Student: The site on this target includes its only tryptophan, among helices and a strand edge. The protein is an HK97-gp10 family putative phage morphogenesis protein from Clostridium, possibly one domain of it.

Target: MSVEFDFSALTKKVSELENKMKNKITKEALNAGADEVLEVQKKLVPVDTGATQKALNKSKLKTKKGTKKIDIGLNSDVEKEIILRGYYNNYGARGKGGTYWINESFNQSKDAAVKSMAKVIKEELV

Starting minibinder, 66 residues: QSEELKRKFKEALNNSVEEEKPPPPKKDGKEEPFEPNFRFSADALERFFKENPDEIEAIIEFLKEQ

Tutor: Every structure and outcome here is predicted by computer, with no binding measured. The binder pairs a short strand with target Ile70 and Ile72, while its helices and a long loop cover neighbouring surfaces.

Student: In the first trial, does E35P/E46D give the target a stronger partner?

Tutor: No, a predicted equivalent, so the start remains the running best. Binder Glu35 has a backbone hydrogen bond to target Tyr87, and Glu46 a salt bridge to target Lys68. The variant's placement is too uncertain to say what replaces them.

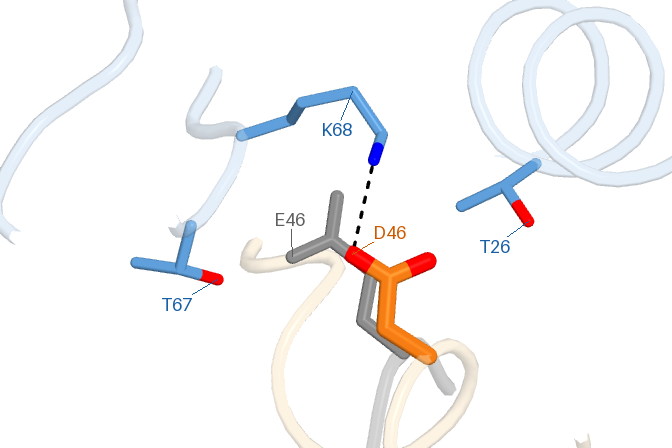
E46D near target Thr26, Thr67 and Lys68, with the old side chain gray, the new one orange and target residues blue. Only one of the repeated predictions is pictured each time, with dashes for its possible hydrogen bonds; the text counts only contacts that most of the models share.

Student: Does L13I/L45S leave binding unchanged?

Tutor: No, predicted binding goes down. Binder Leu13 rests on target Val114, Met117 and Ala118, and Leu45 on target Thr26. Reshaping one leucine and shrinking the other may weaken that packing, but no reliable pose emerges.

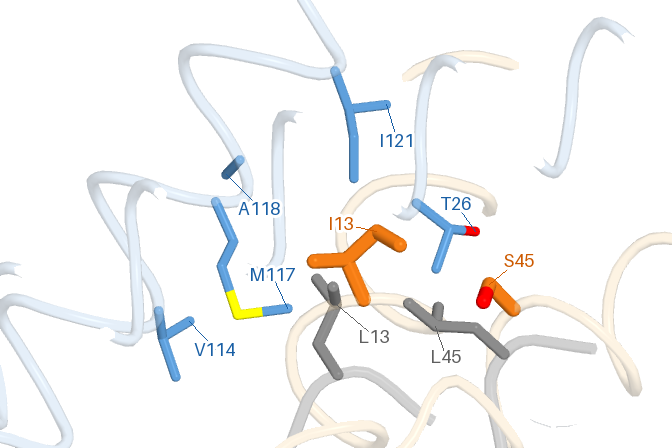
L13I/L45S near target Thr26, Val114, Met117 and Ala118.

Student: True or false: R39Q/F40W changes binding very little.

Tutor: False; modelled binding deteriorates. Binder Arg39 forms a salt bridge with target Asp71, and Phe40 fills a hydrophobic pocket including target Leu30, Ile72 and Met117. Glutamine lacks the charge and tryptophan may be too bulky, though the new pose is uncertain.

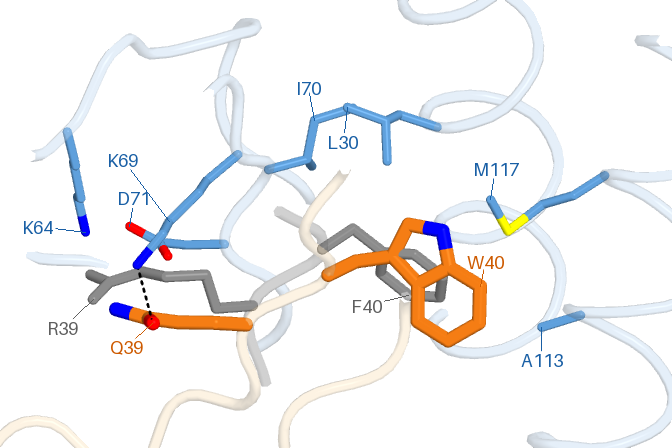
R39Q/F40W near target Leu30, Asp71 and Met117.

Student: Is P36L a help, a hindrance, or neither?

Tutor: A predicted help, and it becomes the running best. Binder Pro36 only leans on target Asp71. Leucine forms a backbone hydrogen bond with target Leu74 and packs against it, Gly86, Tyr87 and Ile102. Unlike proline, it offers a backbone NH and a projecting hydrophobic side chain, and both probably matter.

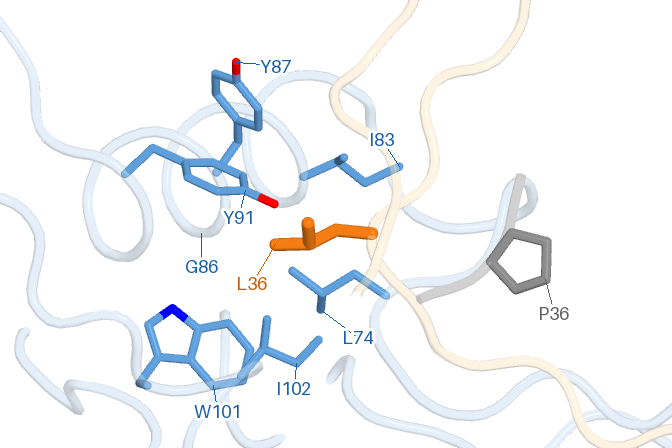
P36L near target Leu74, Tyr87 and Ile102, with the old binder laid onto the new pose.

Student: Is F38V/I56M harmful or helpful to the complex?

Tutor: Neither; it is computed to be roughly neutral and is set aside. At binder position 38, valine keeps the backbone bond to target Ile72 and contact with Phe106, trading Ile102 for Val37. Binder Met56 retains target Lys22 and adds Leu125.

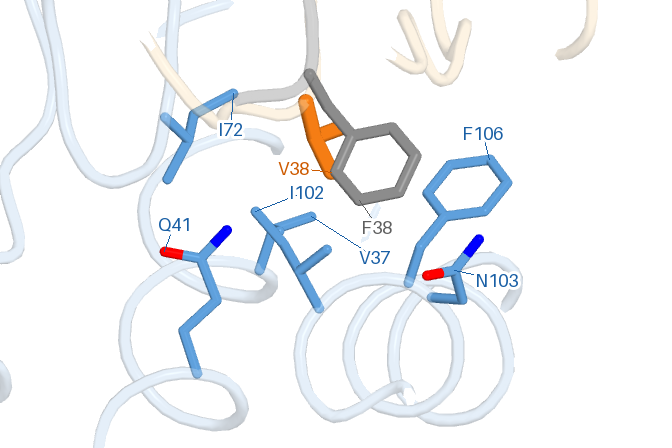
F38V near target Val37, Ile72, Ile102 and Phe106.

Student: Does S16L/F40K make a stronger partner than the running best?

Tutor: No, a far weaker one in the prediction, with no dependable pose. Binder Ser16 and Phe40 both touch target Met117 beforehand. Burying lysine's charge in the hydrophobic pocket is a plausible cost, though Leu16 could contribute.

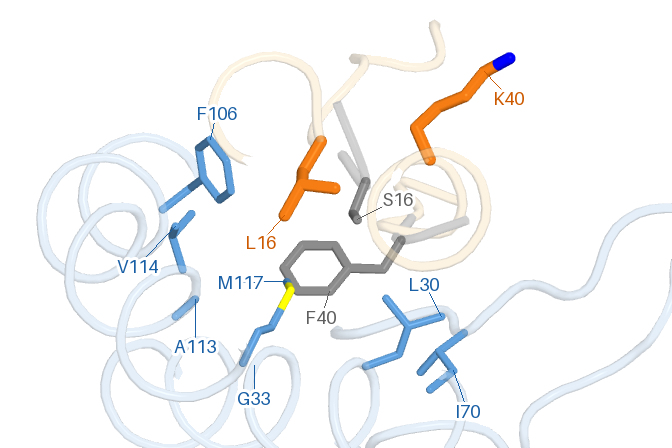
S16L/F40K near target Leu30, Ile70 and Met117, with the variant laid onto the earlier pose.

Student: Does V17Y/I56E leave binding where it is?

Tutor: Yes, about unchanged in the model, so neither is kept. Binder Val17 touches target Phe106; tyrosine adds Val37, Lys110 and a hydrogen bond to Ser109. Binder Glu56 turns packing against target Lys22 into a salt bridge and reaches Leu125. The extra contacts bring no clear gain.

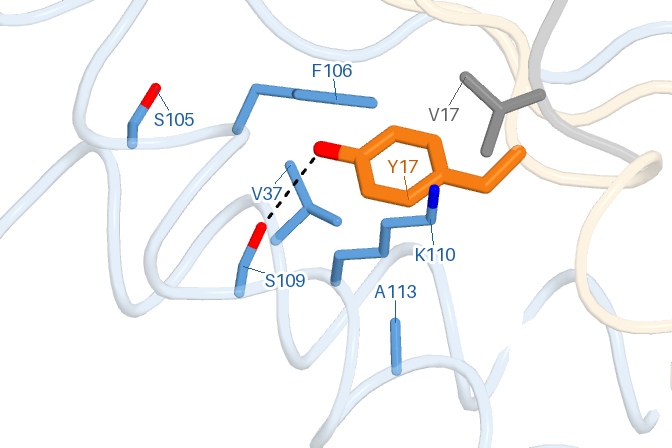
V17Y near target Val37, Phe106, Ser109 and Lys110.

Student: True or false: P53D/L63D makes little difference.

Tutor: True, as predicted, and the running best stays. Binder Pro53 grazes target Lys22; aspartate pairs with that lysine but also nears the like-charged Glu18. Binder Asp63 keeps target Lys122 but loses leucine's contact with Ile121. Gains and losses may cancel.

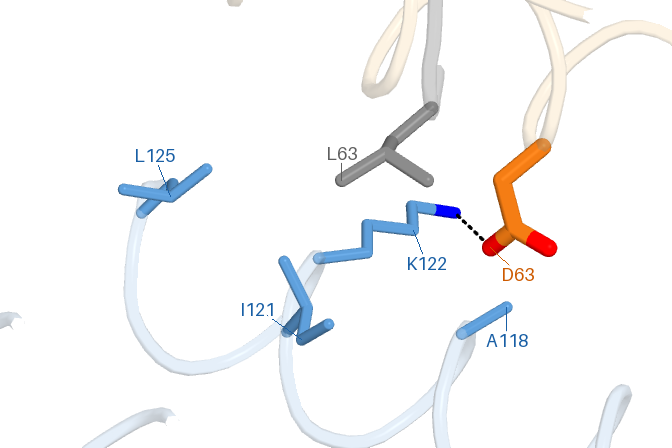
L63D near target Ile121 and Lys122.

Student: What is your verdict on F49W/I56E?

Tutor: A large predicted help, and both mutations carry forward. Binder Phe49 lies against target Lys22; tryptophan keeps that, reaches Ile121 and hydrogen-bonds to Thr26, which phenylalanine's ring cannot do. Binder Glu56 again adds the salt bridge to target Lys22 and contact with Leu125. Its earlier neutral pairing hints that tryptophan matters, but neither is tested alone.

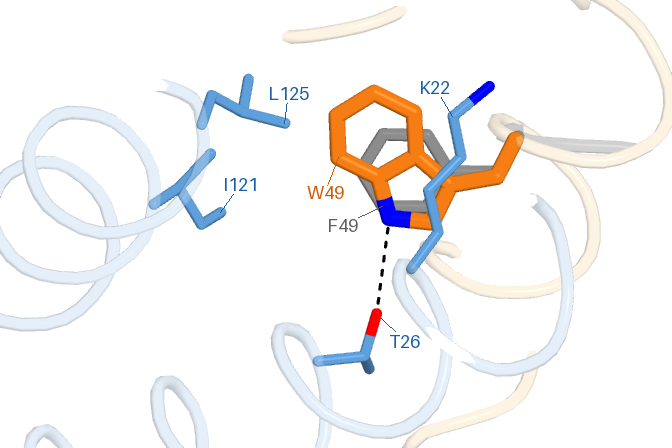
F49W near target Lys22, Thr26 and Ile121.

Student: Does E56D harm or help?

Tutor: Neither; the prediction is roughly neutral, and glutamate stays. The shorter binder Asp56 stops packing on target Lys22 and Leu125 but keeps the salt bridge, suggesting that this packing is dispensable.

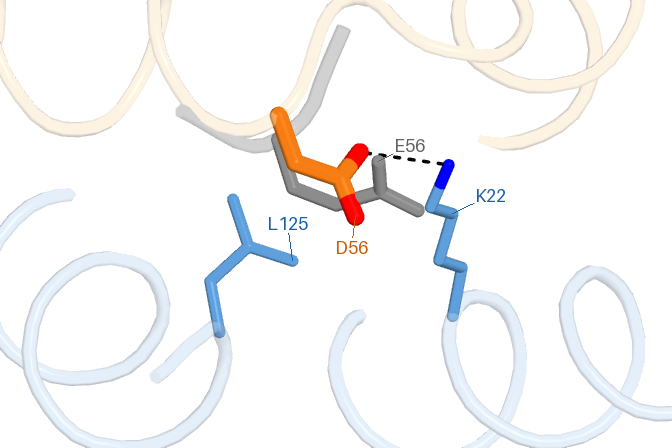
E56D near target Lys22 and Leu125.

Student: Does E20P/F40M give the target a stronger partner?

Tutor: Yes, a stronger one by prediction, and the new running best. Binder Glu20 has no stable contact, whereas proline settles on target Phe106. Binder Met40 keeps the backbone bond to target Ile70 and contacts with Leu30, Gly33, Ala34 and Ile72, exchanging Val37 and Ala113 for Met117. Proline may steady the loop and flexible methionine may fit the pocket better; their shares are unknown.

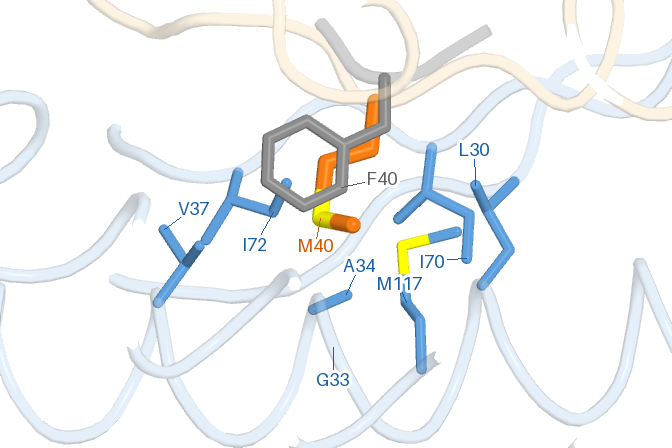
F40M near target Leu30, Ala34, Ile72 and Met117.

Student: Is binding unchanged by L36P/N37V?

Tutor: No, it is expected to fall. Binder Leu36 by now touches target Tyr87, Asn90, Tyr91, Ile102 and that lone tryptophan, Trp101. Proline loses this packing and the backbone bond to target Leu74. Binder Val37 loses asparagine's hydrogen bond to target Asn75, and both new residues only skim the surface.

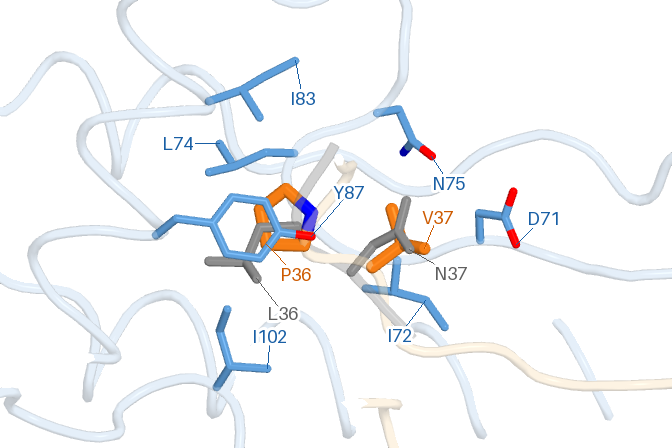
L36P/N37V near target Leu74, Asn75, Tyr87 and Ile102.

Student: True or false: V17I/D43E has little effect.

Tutor: False; predicted binding worsens. Binder Ile17 touches target Phe106 and Lys110 just as valine does. Binder Asp43 has a salt bridge to target Lys69, while the longer glutamate merely brushes Thr67. Losing that charge pair may be the cost.

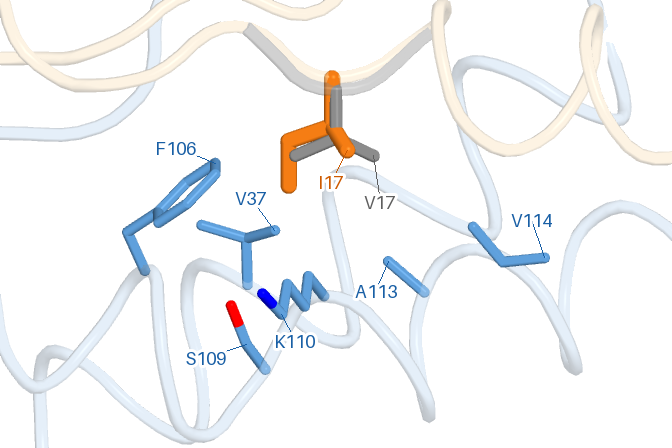
V17I near target Phe106 and Lys110.

Student: Help, hindrance or neither for V17I/N37V?

Tutor: A hindrance, in the model. Binder position 17 again keeps its partners. Binder Val37 retains target Asp71 and Gly73 and adds Ile72, but can only touch Asn75, where asparagine forms a hydrogen bond.

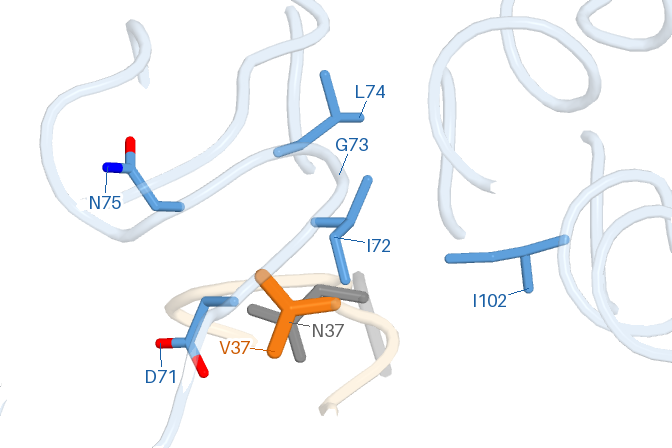
N37V near target Asp71, Ile72, Gly73 and Asn75.

Student: Is N37V alone harmful or helpful?

Tutor: Harmful, the prediction says. The hydrogen bond to target Asn75 again gives way to simple packing. With the mutation isolated, this suggests that binder position 37 needs its polar amide more than added hydrophobic contact.

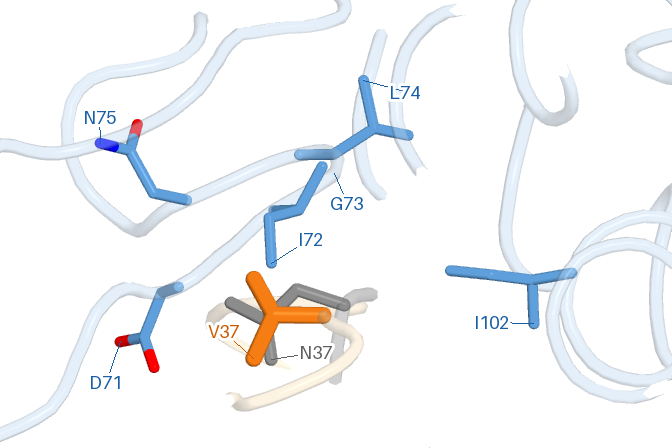
N37V near target Asp71, Gly73, Leu74 and Asn75.

Student: Does E19L/E46V make a stronger partner?

Tutor: No, a much weaker predicted one. Binder Leu19 touches target Phe106 as glutamate does. Binder Glu46 rests on target Asn23, while valine hardly reaches Thr26 and Lys68. Hydrophobic residues may suit these positions poorly, but the contacts don't explain so large a drop.

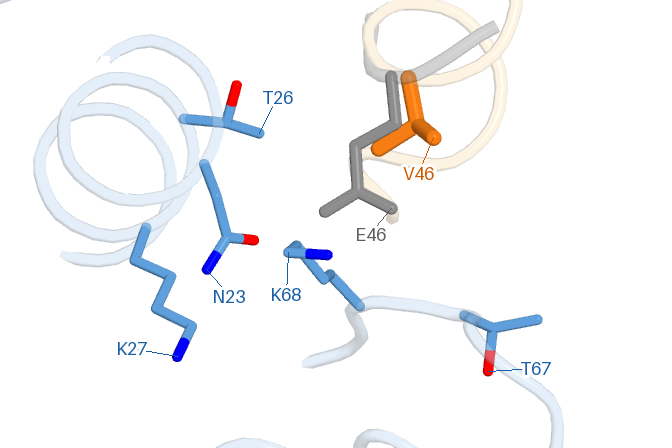
E46V near target Asn23, Thr26 and Lys68.

Student: Does L36P alone leave binding unchanged?

Tutor: No, computed binding goes down. Binder Pro36 loses the backbone bond to target Leu74 and leucine's seat among Tyr87, Tyr91, Trp101 and Ile102, leaving glancing contacts. This mirrors the gain from P36L.

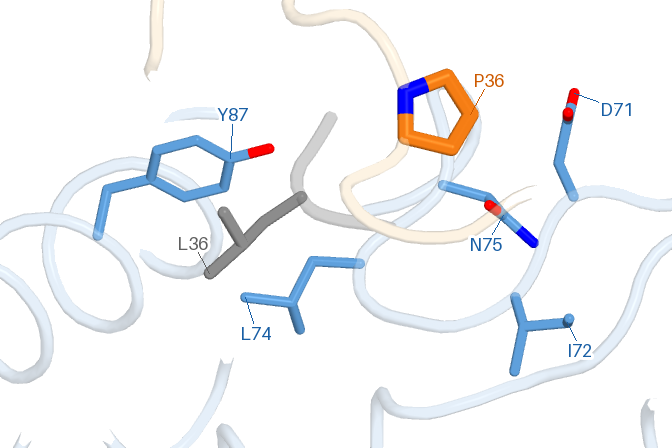
L36P near target Leu74, Asn75 and Tyr87, with the old binder laid onto the new pose.

Student: True or false: N14I/F38Y changes binding very little.

Tutor: False; predicted binding deteriorates sharply. Binder position 14 scarcely meets the target with either residue. Binder Tyr38 keeps target Ile72, Ile102 and Phe106 and gains a hydrogen bond to Asn103, but loses Val37 and Ser105. The hydroxyl may displace the ring, though Ile14 cannot be excluded.

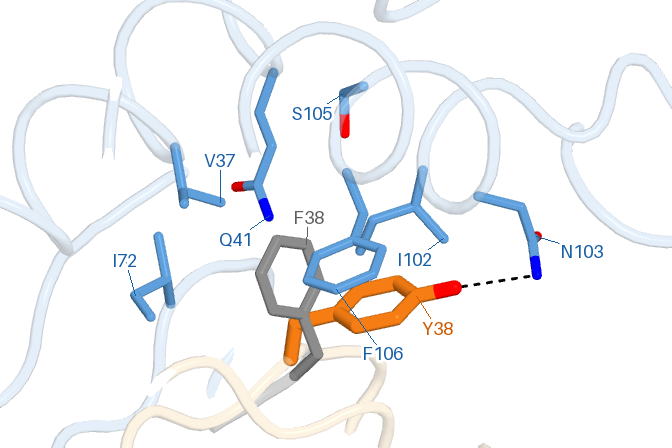
F38Y near target Val37, Ile102, Asn103 and Phe106.

Student: And your verdict on L45S/W49D?

Tutor: A large predicted hindrance. Binder Leu45 packs on target Thr26, while serine touches Lys22 instead. Binder Asp49 forms a salt bridge with target Lys22 but gives up tryptophan's packing there and its hydrogen bond to Thr26. A charge pair apparently cannot replace the two larger side chains.

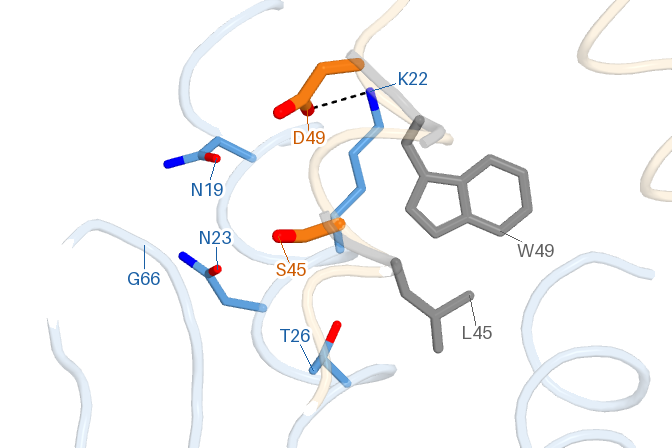
L45S/W49D near target Lys22 and Thr26, with the old binder laid onto the new pose.

Student: Which design is best overall?

Tutor: The one carrying E20P/P36L/F40M/F49W/I56E, predicted to bind far better than the start, with a confidently modelled interface.

Final design: QSEELKRKFKEALNNSVEEPKPPPPKKDGKEEPFELNFRMSADALERFWKENPDEEEAIIEFLKEQ

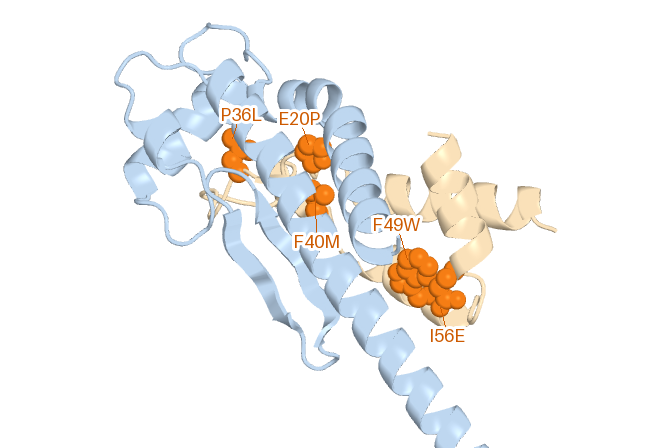
The whole final complex, target pale blue and binder pale orange, with side chains that differ from the start as orange spheres.

Student: What does this target want from a binder?

Tutor: The predictions favor backbone pairing from binder positions 36, 38, 40 and 42 to target Leu74, Ile72, Ile70 and Lys68. The best-supported side chains, each tested alone, are binder Leu36 in the aromatic pocket and Asn37 beside target Asn75.

Paired mutations suggest the rest. On the binder, they favor hydrophobic residues at 38 and 40, with methionine at 40, proline at 20 against target Phe106, and Leu13 against target Met117. Binder Leu45 and Trp49 suit target Thr26, Asp43 suits target Lys69, and either acidic residue at 56 can pair with target Lys22.

The predictions disfavor proline at binder position 36 and valine at 37. Less certainly, they argue against lysine or tryptophan at 40, tyrosine at 38, valine at 46, and small polar residues at 45 and 49.